Side-chain substitutions in a nanobody against a VRR-NUC protein

The target is a VRR-NUC domain-containing protein from Sporomusa.

Target sequence: MDNFLRIQKQPEPSETEILRGIRQYLQIHGWFVIRHHQGLGSHKGLSDLTAIRNGVTVYIEVKKPKGYQSSAQKKFQADVEVHGARYILAKGIEDIKCLCDRVG

Starting nanobody, numbered sequentially along the chain: QVQLQESGGGLVQAGGSLRLSCAASGTIGRIIIMGWYRQAPGKERELVASIILGILPNYADSVKGRFTISRDNAKNTVYLQMNSLKPEDTAVYYCAVEVYSRGRGGKSYDYWGQGTQVTVSS

All structures and binding outcomes here are computed predictions, untested by experiment.

Is the effect of Asp110Ile, in the binder's CDR3, on affinity positive, negative, or null?

Prediction: Positive. Aspartate forms a salt bridge with target Arg102, whereas isoleucine rests against target Gly104 and makes a backbone-to-backbone hydrogen bond with Val103. This pairing apparently outweighs both the missing bridge and the packing lost by binder Glu98 and Lys107. The substitution enters the parent sequence.

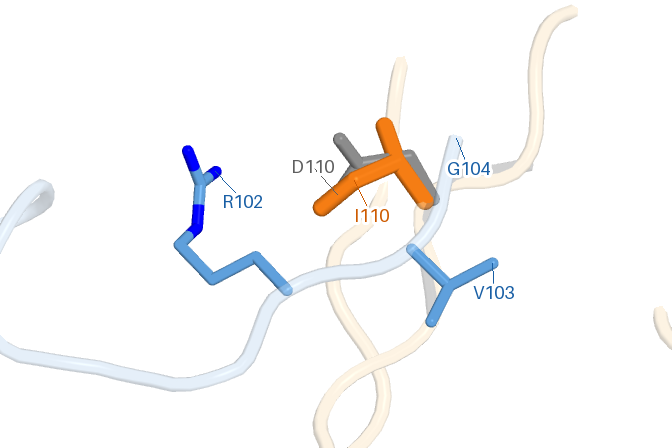
Asp110Ile, with the old side chain gray, the new one orange, and target Arg102, Val103 and Gly104 blue. Throughout, dashed lines are the polar contacts of just the one model drawn; the text follows the consensus of the predictions, so the two can differ.

For the CDR1 mutant Ile33Tyr, in which direction, if any, does binding move?

Prediction: Downward; modelled binding deteriorates. Isoleucine lies against target Tyr25, and a larger phenol ring may not fit there. The mutant cannot be placed reliably on the target, so crowding is only an inference. Ile33 stays.

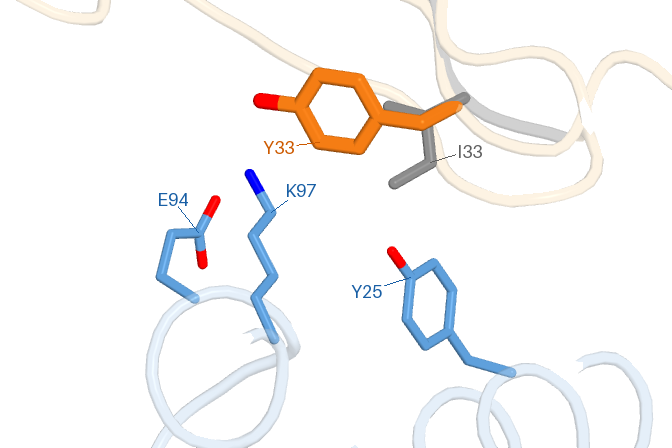
Ile33Tyr with target Tyr25, Glu94 and Lys97.

Does Ser108Met, in CDR3, weaken the interaction between binder and target?

Prediction: Yes, it is expected to weaken it greatly. Serine hydrogen-bonds to target His29 and nestles against His29 and Arg102, while its backbone pairs with those of Asp101 and Val103. No dependable complex emerges with methionine, which lacks the hydroxyl and is probably too long for this spot. Ser108 is kept.

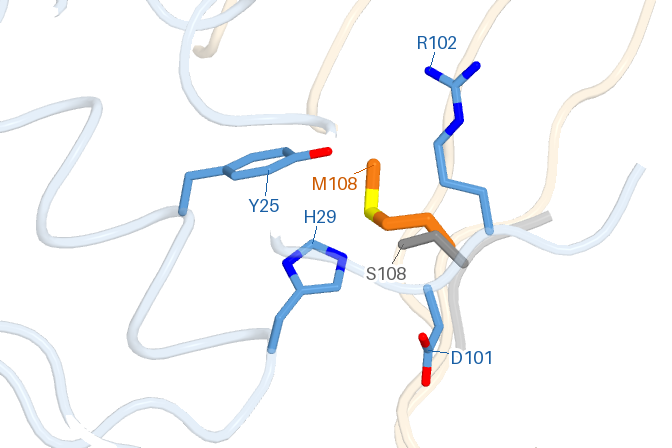
Ser108Met with target Tyr25, His29, Asp101 and Arg102.

How would Asn58Arg, in CDR2, change the binder's engagement with the target?

Prediction: It weakens modelled engagement. Asparagine only grazes target Ile93 and Glu94. Arginine might seem a natural partner for that glutamate, but the mutant's position on the target is uncertain, and the contacts do not explain the loss. Asn58 remains.

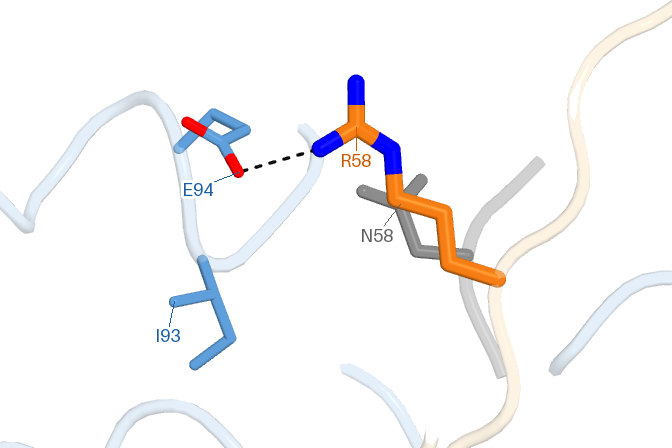
Asn58Arg with target Ile93 and Glu94.

Is Leu53Ser, in CDR2, a neutral change as far as binding goes?

Prediction: No, it is computed to be highly detrimental. Leucine leans on Gln24 in a target helix, and the serine mutant yields no trustworthy bound structure. A small polar group probably cannot replace the nonpolar surface that leucine supplies. The parent sequence keeps Leu53.

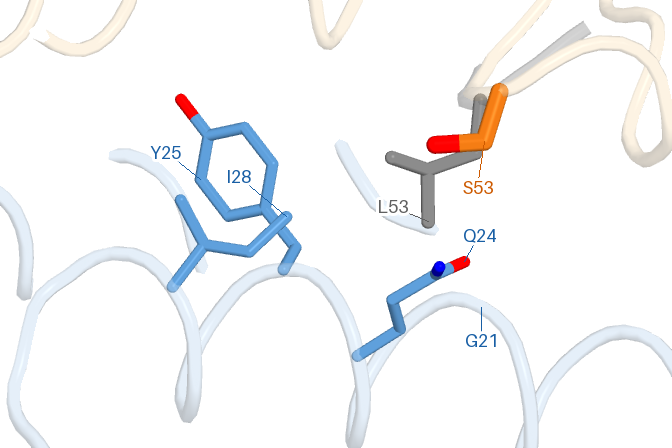
Leu53Ser with target Gly21, Gln24, Tyr25 and Ile28.

Is the effect of Ile52Phe, in CDR2, on affinity positive, negative, or null?

Prediction: Strongly positive. Isoleucine reaches only target Ile93. Phenylalanine keeps that contact and adds Gly21, Gln24, Tyr25 and Ile28 along one face of a target helix. Because glycine has no side chain, it plausibly leaves a hollow that the flat ring can fill. Phe52 joins Ile110 in the parent sequence.

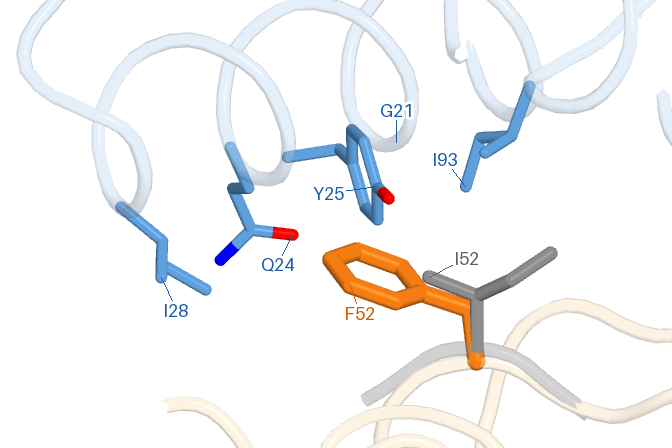
Ile52Phe with target Gly21, Gln24, Tyr25, Ile28 and Ile93.

For Phe52Leu, at the same position, what is the direction of any change in binding?

Prediction: Downward; expected binding deteriorates. Leucine holds on to target Gly21 but loses Gln24, Tyr25, Ile28 and Ile93. Being hydrophobic seems insufficient here without the breadth of the ring. Phe52 is retained.

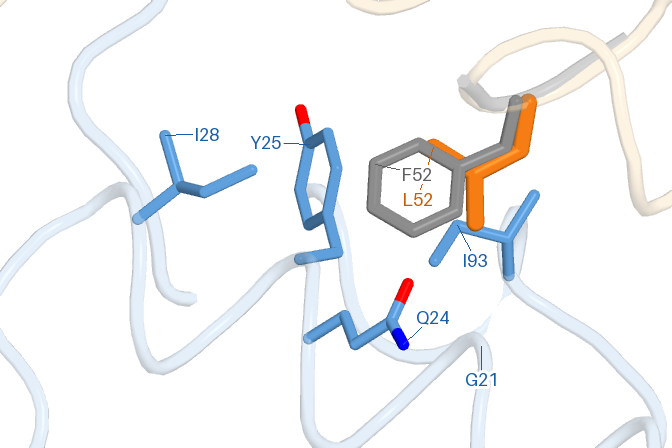
Phe52Leu with target Gly21, Gln24, Tyr25, Ile28 and Ile93.

Does Ile110Tyr, in CDR3, weaken the interaction?

Prediction: Yes, the modelled interaction weakens. Isoleucine sits against target Arg102 and Gly104 and pairs with the Val103 backbone, while tyrosine keeps only the Arg102 contact. That arginine also loses its salt bridge to binder Glu98 and its packing with binder Ser108, suggesting that the ring unsettles the neighbouring loop. Ile110 stays.

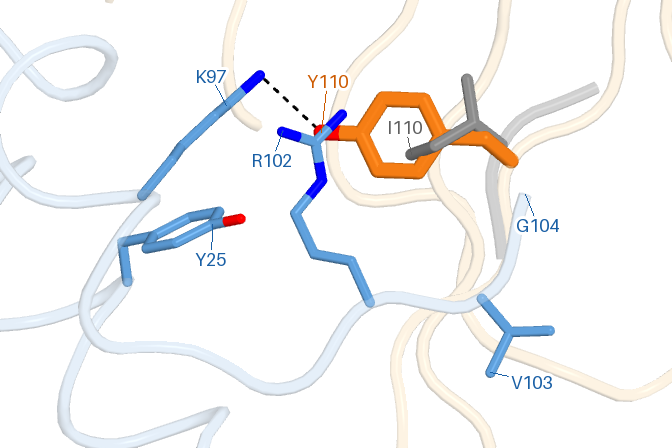
Ile110Tyr with target Tyr25, Lys97, Arg102, Val103 and Gly104.

How would Tyr59Phe, in CDR2, change engagement with the target?

Prediction: It strengthens computed engagement. Tyrosine has no consistent partner, but phenylalanine settles against Gln10 in a target loop. Binder Pro57 now meets target Gln10 and Pro13, and the backbone of binder Ile69 hydrogen-bonds to Gln10. Removing the hydroxyl may let this loop lie closer. Phe59 is carried forward with Phe52 and Ile110.

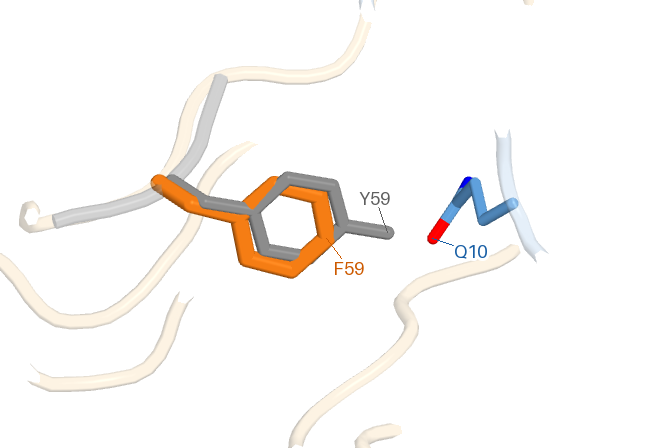
Tyr59Phe with target Gln10.

Is Ile110Trp, in CDR3, neutral for binding?

Prediction: No, it is expected to be severely detrimental. Tryptophan preserves the Arg102 contact and Val103 backbone bond on the target, and trades Gly104 for Lys97. Binder Glu98 gains a hydrogen bond to target His29 but loses its bridge to Arg102, and binder Pro57 leaves target Pro13. Both aromatics tried here sacrifice Gly104 and the salt bridge, which points to excess bulk. The parent sequence is unchanged.

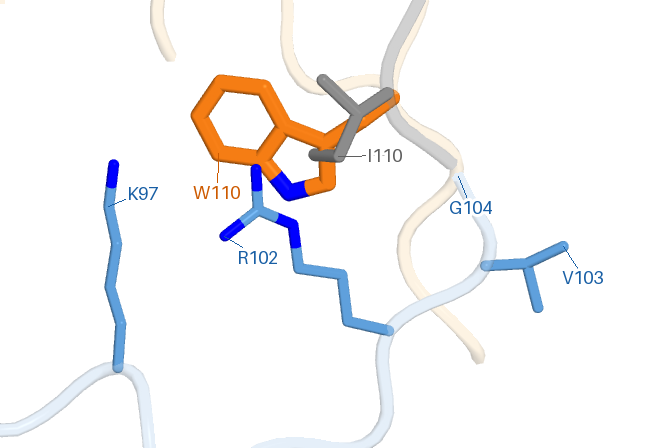
Ile110Trp with target Lys97, Arg102, Val103 and Gly104.

With Phe59 now in the binder, is the effect of Phe52Leu on affinity positive, negative, or null?

Prediction: Negative. The ring's broad footprint again shrinks to target Gly21. Binder Leu53 picks up target Gln24 and binder Glu98 bonds to target His29, while binder Pro57 loses target Pro13. These gains apparently cannot replace the ring, so Phe52 remains.

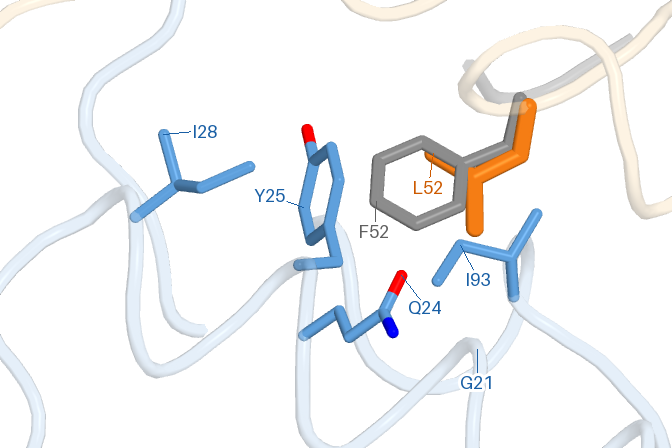
Phe52Leu alongside target Gly21, Gln24, Tyr25, Ile28 and Ile93.

For the CDR2 mutant Ile55Arg, which way does binding shift, if at all?

Prediction: No directional change is expected. Isoleucine merely brushes target Gln24, and arginine finds no lasting contact. The position probably faces mostly solvent, where a charge costs little. The substitution is not adopted.

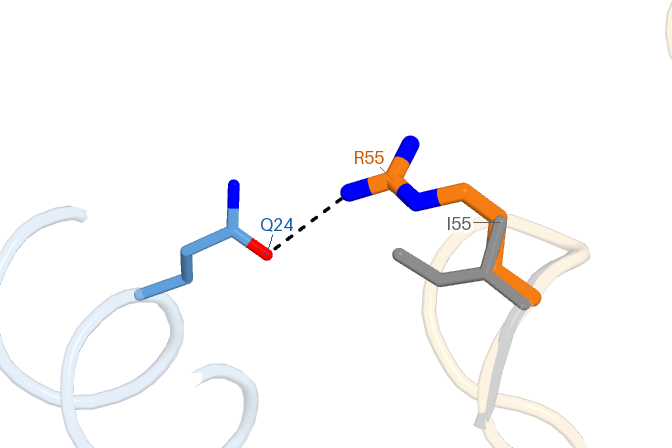
Ile55Arg with target Gln24.

Does Arg30Gln, in CDR1, weaken the interaction?

Prediction: No, the modelled interaction is essentially unaffected. Either side chain just skims target Ile28, so the positive charge seems to contribute little. The parent sequence keeps Arg30.

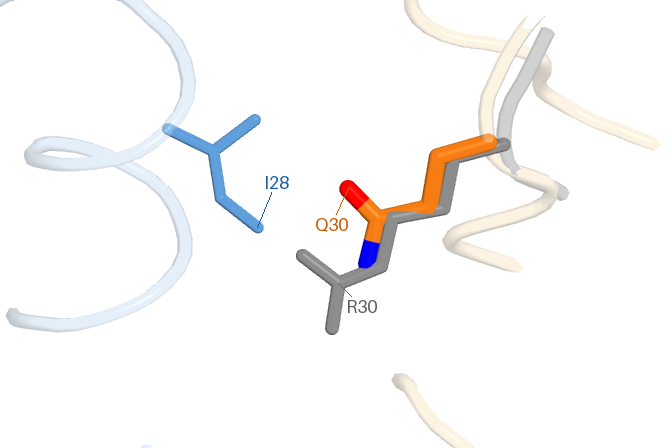
Arg30Gln with target Ile28.

How would Asn58His, in CDR2, alter the binder's engagement?

Prediction: It leaves computed engagement about the same. Histidine turns a glancing touch on target Glu94 into packing, without evident benefit. It may be tolerated where arginine is not because it is shorter and mostly uncharged, though the parent sequence has also changed since that mutant. Asn58 stays.

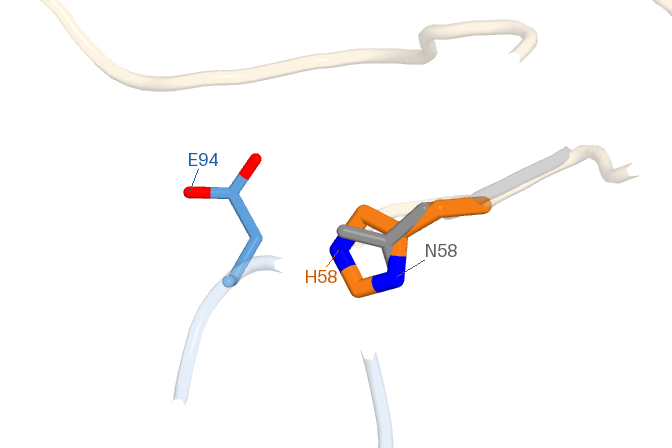
Asn58His with target Glu94.

Is Ile55Thr, in CDR2, a neutral change for binding?

Prediction: Yes, it is modelled as neutral. The faint contact with target Gln24 disappears, and threonine makes no stable one in its place. As with arginine, this suggests a peripheral position. Ile55 is kept.

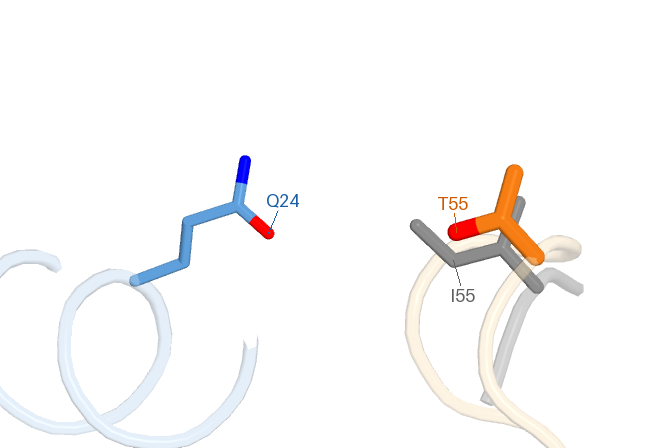
Ile55Thr with target Gln24.

Is the effect of Tyr100Phe, in CDR3, on affinity positive, negative, or null?

Prediction: Essentially null. Losing the hydroxyl removes a hydrogen bond to the backbone of target Ile28, but the ring still covers Ile28 and His29. The bond may be worth little because water can satisfy the same groups. Tyr100 remains.

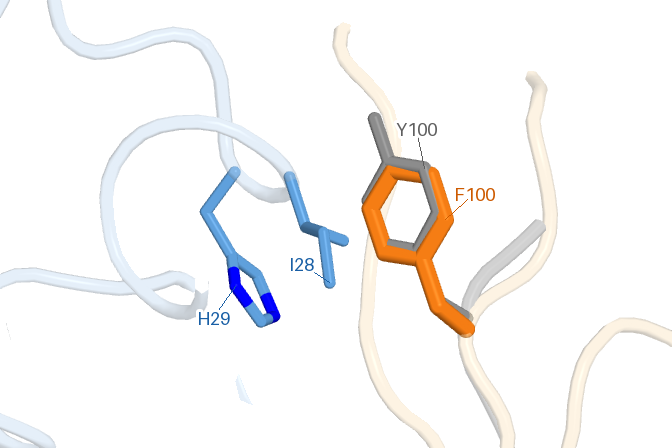
Tyr100Phe with target Ile28 and His29.

The best design overall is Ile52Phe/Tyr59Phe/Asp110Ile, which has a confidently modelled interface and is predicted to bind far better than the starting nanobody.

Final sequence: QVQLQESGGGLVQAGGSLRLSCAASGTIGRIIIMGWYRQAPGKERELVASIFLGILPNFADSVKGRFTISRDNAKNTVYLQMNSLKPEDTAVYYCAVEVYSRGRGGKSYIYWGQGTQVTVSS

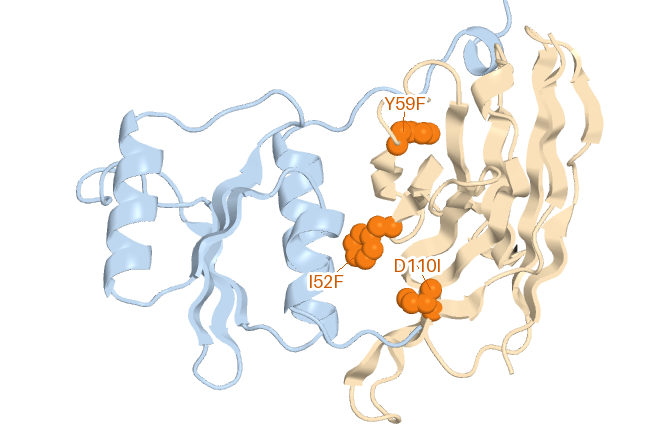
The whole final complex, with the target pale blue, the binder pale orange and the Ile52Phe/Tyr59Phe/Asp110Ile side chains as orange spheres.

What, then, does this target want from a binder? The predictions favor nonpolar cover for its helical face from Gly21 to His29. Binder Phe52 spans much of that face and reaches target Ile93, supported by binder Ile32, Ile33 and a ring at position 100, with or without a hydroxyl. Binder Leu56 extends the patch to target Pro13, Glu17 and Ile18, and phenylalanine is preferred to tyrosine at binder position 59, beside target Gln10.

Along target Asp101 to Gly104, the predictions favor backbone pairing with CDR3, using a small, polar Ser108 and a compact, nonpolar Ile110. Binder Glu98 links this stretch to the helix through target Arg102 and Tyr25.

On the binder, they disfavor tyrosine at 33, methionine at 108, large aromatics at 110, arginine at 58 and leucine in place of Phe52. Serine at 53 is also costly, although it is tested only before Phe52 arrives. Positions 30 and 55 tolerate the substitutions tried but offer no predicted gain.